# Editing a minibinder against a nucleotidyltransferase domain

The target is a nucleotidyltransferase domain-containing protein from Candidatus Acetothermia bacterium: MKANRSFEIAEIEKLGDVFRRYPGIRAVYLFGSAAVGHARSDSDIDLAIIPADTSIRDKKLDILGDLAARGYCDVDLVFIDESDLVLAYEAIRQNKMLYAVSDFDRGTTYSNIVRKYLDFEFFLRAQQEEYKRRAIGAKP

The starting design is an 83-residue minibinder: SAEEMVEEYKEDEDGSNEELLELIRVVLGEEIYEKFAEEFEEAVSNPLEVLKVLRDILDNFDGDEGEKATEKVFIIHDVLFGN

Backbone model:
């Protein structure tokens, strides 16, 4: 097997034939160094699956096997859900979608994940400001 | 241009609230800005309040418009917090 395949987005986008075999996949995003154009030929490819349901997680090895059969042997494959908002945000922030089912609403999904992340960020920053205010106000 | 305004604002340590509002207006465009103008004017002196308005914008757009609005929100977020 040829281990040194191109990490060009155009080449990776041809993997739709693999992903459409799995009804549990709604969309697949490229993230990490490849998404920002810094991947080396020996780098892992970071792929994130937006599931239709959680049972797709049981297919991880099958999916990796199908990718390996196409020459993509160094894939880090993750699954997005609401419980890991930071991972979801990191996976989609570059907006590099490789595959989606025809009824997948890319724009709404993108804005919803970012909005939820901003809600989380607001909460953290507000706590930080309250902590600083209490410390400053306690000192004469 | 919007890009020039962002760079000038980030390099000017004495940036005013009026300059920030003008930057937000140019980045978002009149259509989006007008929908949130009062909220921005009330929030502009407090970056956390501006963050709330940015979040509210993302509630009001979906589909292709949601995608474009999110990209604009990221530009303003970077100005406020230095992403």
């Amino acid at each position: 097997m040829k281990a040194n395949r191109s990490f060009e987005i155009a080449e990776i986008e041809k993997l739709g034939d693999v992903f459409r075999r799995y009804p549990g996949i709604r969309a697949v995003y490229l993230f990490g160094s490849a998404a920002v154009g810094h991947a080396r030929s020996d780098s892992d490819i970071d792929l994130a699956i937006i599931p239709a349901d959680t049972s797709i997680r049981d297919k991880k090895l099958d999916i990796l096997g199908d990718l390996a059969a196409r020459g993509y042997c160094d894939v880090d494959l993750v699954f997005i859900d609401e419980s890991d908002l930071v991972l979801a945000y990191e996976a989609i922030r570059q907006n590099k979608m490789l595959y989606a089912v025809s009824d997948f609403d890319r724009g709404t999904t993108y804005s919803n994940i970012v909005r939820k992340y901003l809600d989380f960020e607001f909460f953290l920053r507000a706590q930080q400001e309250e902590y600083k205010r209490r410390a400053i106000g306690a000192k004469p | 241009s919007a890009e020039e305004m962002v760079e000038e604002y980030k390099e000017d340590e004495d940036g005013s609230n009026e300059e920030l509002l003008e930057l937000i207006r140019v980045v978002l465009g009149e259509e989006i800005y007008e929908k949130f103008a009062e909220e921005f004017e009330e929030a502009v002196s407090n970056p956390l309040e501006v963050l709330k308005v940015l979040r509210d914008i993302l509630d009001n757009f979906d589909g292709d418009e949601g995608e474009k609005a999110t990209e604009k929100v990221f530009i303003i977020h970077d100005v406020l917090f230095g992403n």

The site is mostly helical, with the target's Y110, V114, L118 and F122 lying among charged residues such as R115, D119, E121 and R125. The binder meets it with helices 4 and 5 and the loop between them. Below, residues numbered 89 or higher belong to the target, and the rest to the binder.

All structures and changes in binding here come from computation, not experiment. Each variant is built on and compared with the best design so far, called the template.

## 1. What does H77K do in helix 5?

Computed binding stays about level, so the template is unchanged. H77 hydrogen-bonds to the target's E121. Lysine makes a salt bridge there and touches L118, but it also brings positive charge near R125, which may cancel the gain.

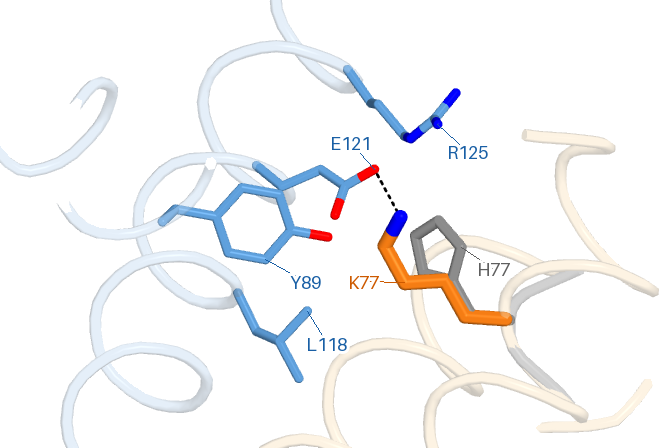
H77K near E121 and R125, with the old side chain in gray, the new one in orange and target residues in blue. Here and below, any dashes link polar atoms that lie close in one sampled model; the text follows the consensus of the predictions, so the two can differ.

## 2. How does E67L fare in the same helix?

Computed binding goes down. Leucine keeps the glutamate's contact with the target's Y110 but gives up a hydrogen bond to N95 and a salt bridge with R106. This spot seems to prefer a polar partner.

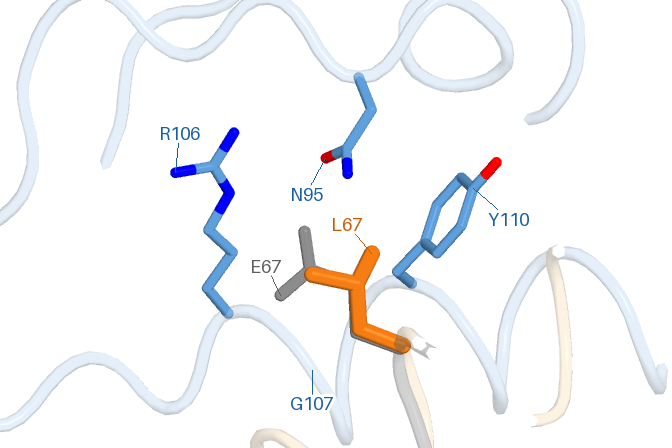
E67L beside the target's N95, R106 and Y110.

## 3. What happens with L58H/F74A?

The pair sends computed binding far down, and the binder can no longer be placed reliably. In the template, L58 on helix 4 lies against V114 and R115, while F74 on helix 5 meets Y89, Y110 and V114. Both edits reduce hydrophobic surface, but their effects cannot be separated here.

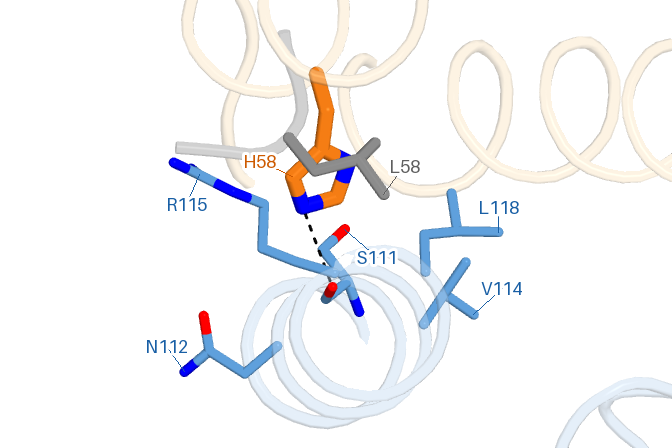
L58H with the target's S111, V114 and R115.

## 4. What about L58V alone?

Computed binding falls steeply. Valine touches the target's S111 and R115 but loses V114, and contacts shift elsewhere in the interface. Being hydrophobic is apparently not enough at position 58, where leucine's reach and shape may matter too.

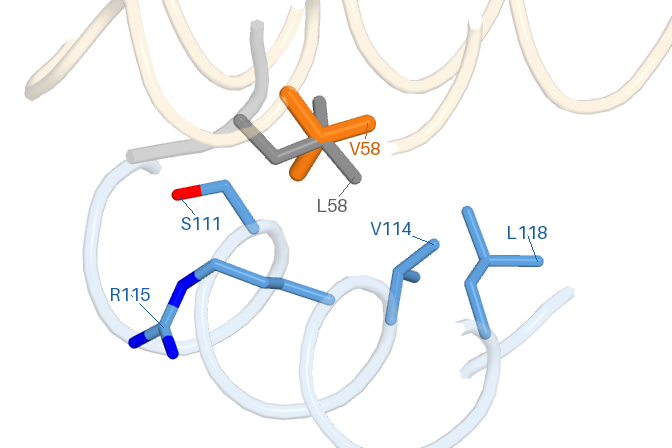
L58V among the target's S111, V114 and R115.

## 5. And L58N?

Again computed binding drops a long way, this time with no dependable model of the complex. Asparagine is close to leucine in size, but its polar amide is probably a poor neighbor for V114 and the hydrocarbon stem of R115. L58 stays.

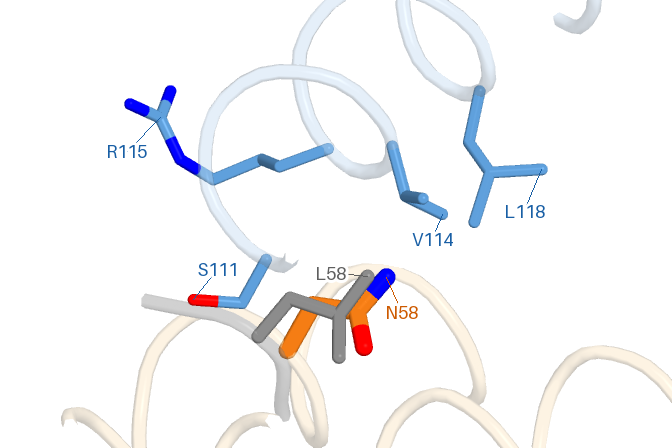
L58N facing the target's V114, R115 and L118.

## 6. How does the loop respond to G63N?

The result is a large fall in computed binding. Both residues make a backbone hydrogen bond to the target's T108, so the contacts do not explain it. Glycine may let the loop bend in a way that a side chain hinders.

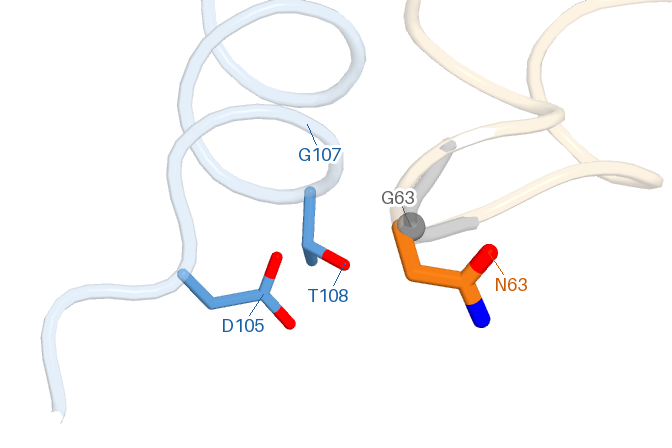
G63N near the target's D105, G107 and T108.

## 7. What follows from T70P?

Computed binding goes sharply down, leaving the binder's placement uncertain. T70 normally rests against the target's Y110 and V114. Proline lacks the backbone hydrogen that holds a helical turn together, so it plausibly distorts helix 5 at the interface.

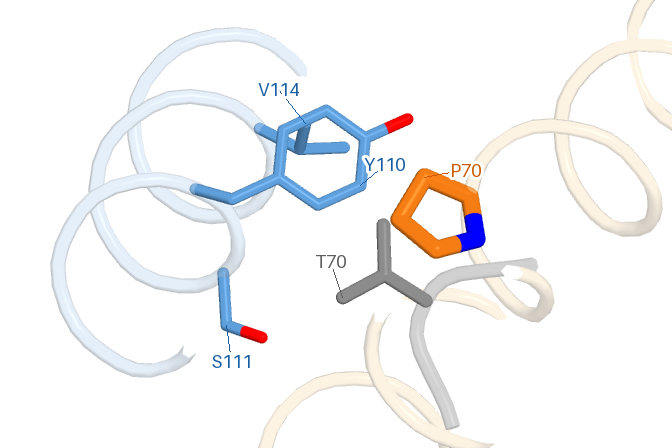
T70P opposite the target's Y110, S111 and V114.

## 8. What does F81M do near the binder's end?

It lowers computed binding greatly. Methionine still touches the target's R125, but a flat aromatic ring may suit arginine better than a flexible chain does. Elsewhere, L51, D59 and D62 lose contacts while H77 gains L118, so the cause need not be local.

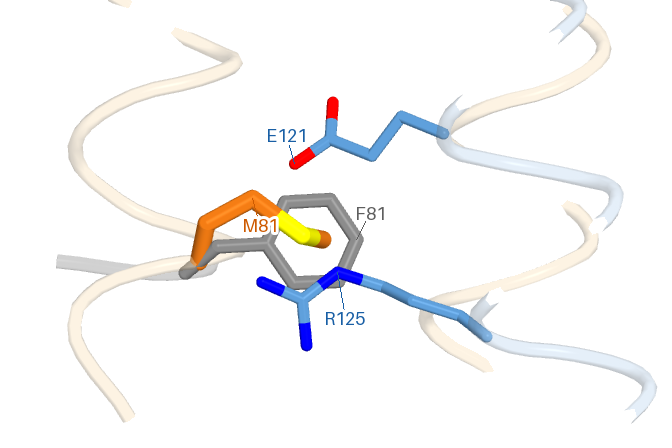
F81M with the target's E121 and R125.

## 9. Where does D59A take helix 4?

Computed binding goes up, and this variant becomes the template. Aspartate forms a salt bridge with the target's R115, whereas alanine hardly reaches it, and the binder's R55 loses touch with R115 too. Lost contacts do not explain a gain. Perhaps alanine's strong preference for helices outweighs the charge pair.

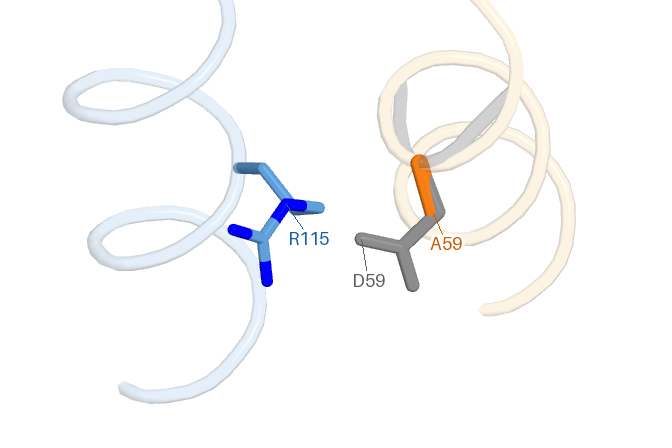
D59A next to the target's R115.

## 10. How does H77R compare?

With arginine, computed binding goes down. A salt bridge replaces the hydrogen bond to E121, but the new charge sits close to both R93 and R125 of the target, and L51 loses L118. Lysine, tried on the earlier template, approaches only R125, so extra repulsion may explain the difference.

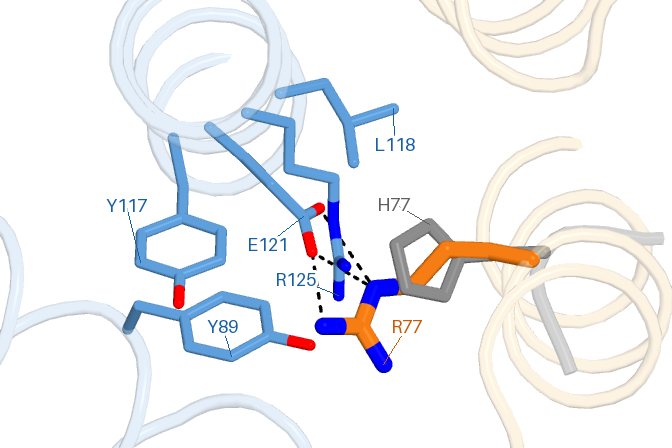
H77R amid the target's Y89, E121 and R125.

## 11. What comes of L48I/L58I?

Computed binding ends up far lower. I48 keeps F122, R125 and E129 but loses A126, while I58 trades V114 and R115 for S111. Neither edit is isolated, though the result echoes L58V: both isoleucine and valine branch close to the backbone, and both miss V114.

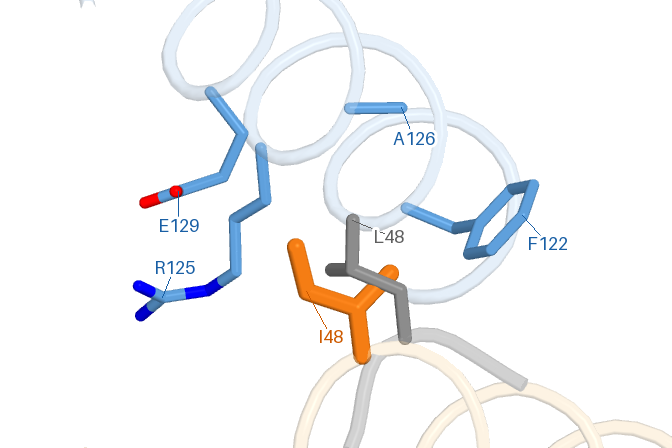
L48I beside the target's F122, R125, A126 and E129.

## 12. What is the effect of L54R?

A steep drop in computed binding follows, and no trustworthy binding arrangement emerges. L54 only grazes the target's L118, so its contacts say little about why. A long, charged side chain here might disrupt the binder's own packing around helix 4.

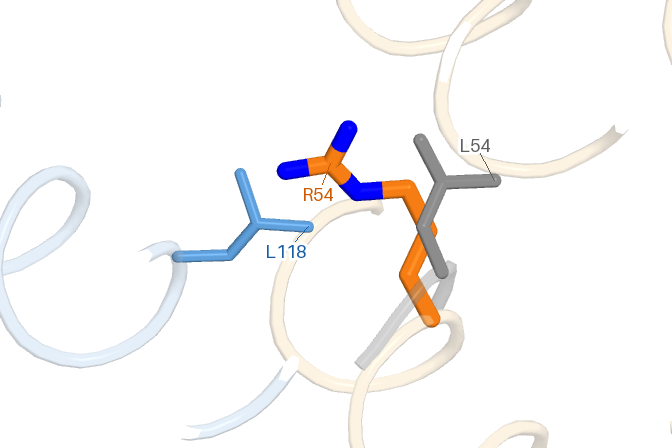
L54R near the target's L118.

## 13. How does L48H/F81M play out?

Computed binding is much reduced, and the model cannot settle where the binder sits. L48 and F81 both touch the target's R125 in the template. F81M is already costly alone in variant 8, so the share due to L48H is unknown.

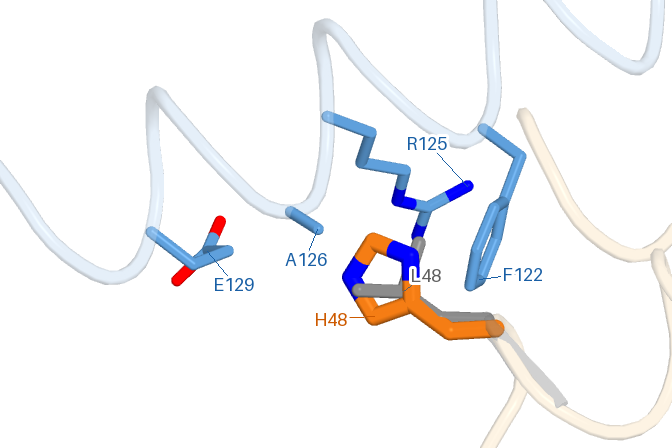
L48H with the target's F122, R125 and A126.

## 14. What does G63H change?

Computed binding declines. Histidine keeps the backbone hydrogen bond to T108 and adds hydrogen bonds to D105 and T108, so the contacts alone would suggest the opposite. As with G63N, the cost may lie in losing glycine's backbone freedom.

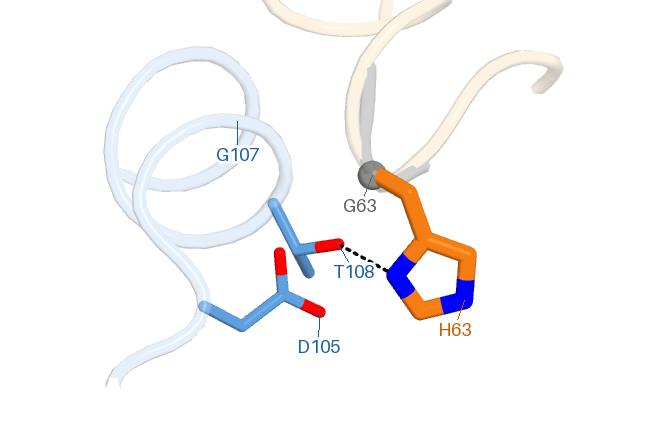
G63H alongside the target's D105, G107 and T108.

## 15. What does F74V bring?

Computed binding rises, and F74V joins D59A in the template. Phenylalanine touches the target's Y89, R93, Y110 and V114, of which valine keeps only V114. However, T70 now meets S111, and E71 reaches Y110 and hydrogen-bonds to N95, while D62 loses T108. A smaller hydrophobic residue may let helix 5 settle more snugly.

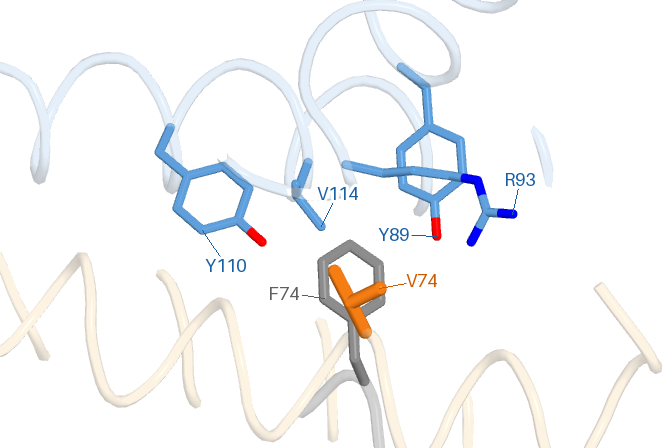
F74V among the target's Y89, R93, Y110 and V114.

## 16. What about G66A/E67N?

Up goes computed binding, and both edits enter the template. A66 rests against the target's G107, which glycine only brushes. N67 gives up the R106 salt bridge and the Y110 contact, but touches R106 and G107 and, unlike leucine in variant 2, keeps the hydrogen bond to N95. Alanine may also steady helix 5, though neither edit can be credited alone.

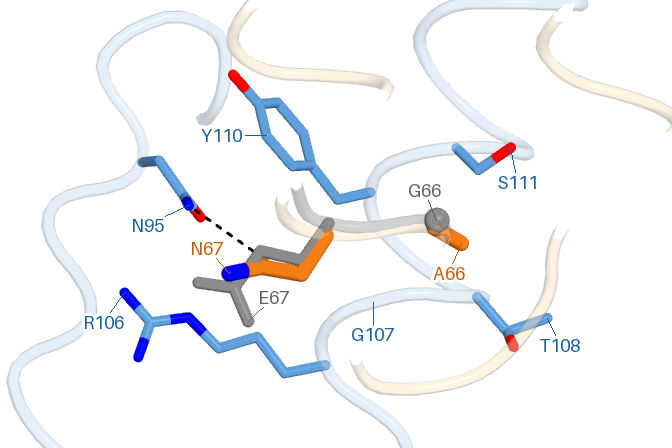
G66A/E67N near the target's N95, R106, G107 and Y110.

## 17. Does D62E make a difference?

Computed binding is essentially unchanged, and the template keeps D62. Both acidic side chains only skim the target's T108 from the loop, so the added length appears to offer nothing new.

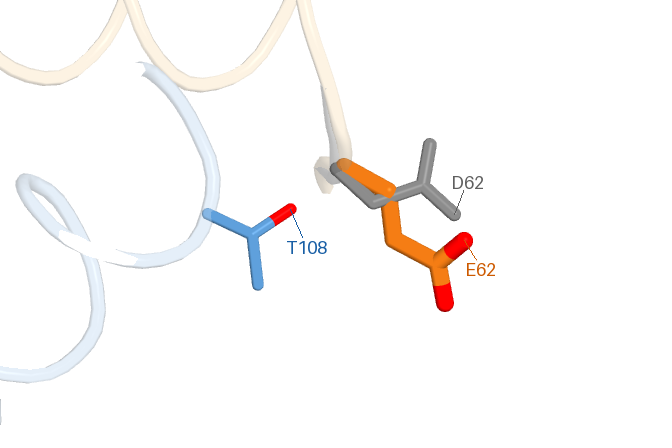
D62E beside the target's T108.

## 18. How does R55F/L58H turn out?

Computed binding plunges, and the complex has no reliable predicted geometry. Phenylalanine cannot reproduce R55's salt bridge with the target's D119, and histidine puts a polar ring where L58 meets V114 and R115. Either could be responsible, and neither is kept.

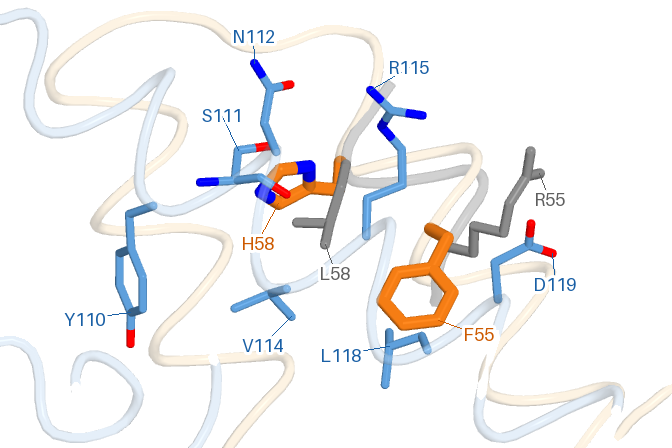
R55F/L58H laid onto the earlier design's pose, with the target's V114, R115 and D119.

## What this target wants from a binder

The best design is variant 16, which carries D59A/G66A/E67N/F74V and has a confidently modelled interface, with computed binding far above the start: SAEEMVEEYKEDEDGSNEELLELIRVVLGEEIYEKFAEEFEEAVSNPLEVLKVLRDILANFDGDEANKATEKVVIIHDVLFGN

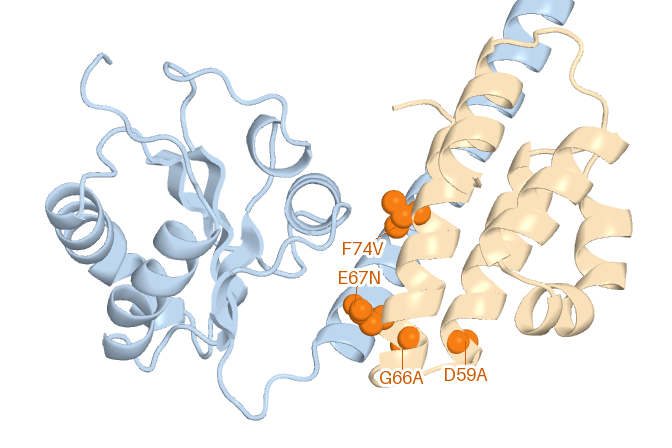
The final complex, with the target in pale blue, the binder in pale orange and side chains that differ from the start as orange spheres.

On helix 4, the predictions favor leucine at 58, against the target's V114 and R115; every variant that replaces it does much worse. L48, L51 and K52 gather around F122, and R55 pairs with D119, although none of these is tested alone. Alanine is preferred to aspartate at 59, despite the lost salt bridge.

On helix 5, they favor compact residues along the target's G107 to V114 stretch: alanine at 66 together with a hydrogen-bonding asparagine at 67, threonine at 70 and valine at 74. Polar contacts accompany these, with E71 meeting N95, H77 meeting Y89 and E121, and D78 pairing with R93. Phenylalanine suits position 81, beside R125.

The predictions argue against replacing glycine at 63, putting proline at 70, or placing arginine at 54 or 77. Overall, they appear to reward side chains that fit the surface and suit the binder's backbone more than they reward extra contacts.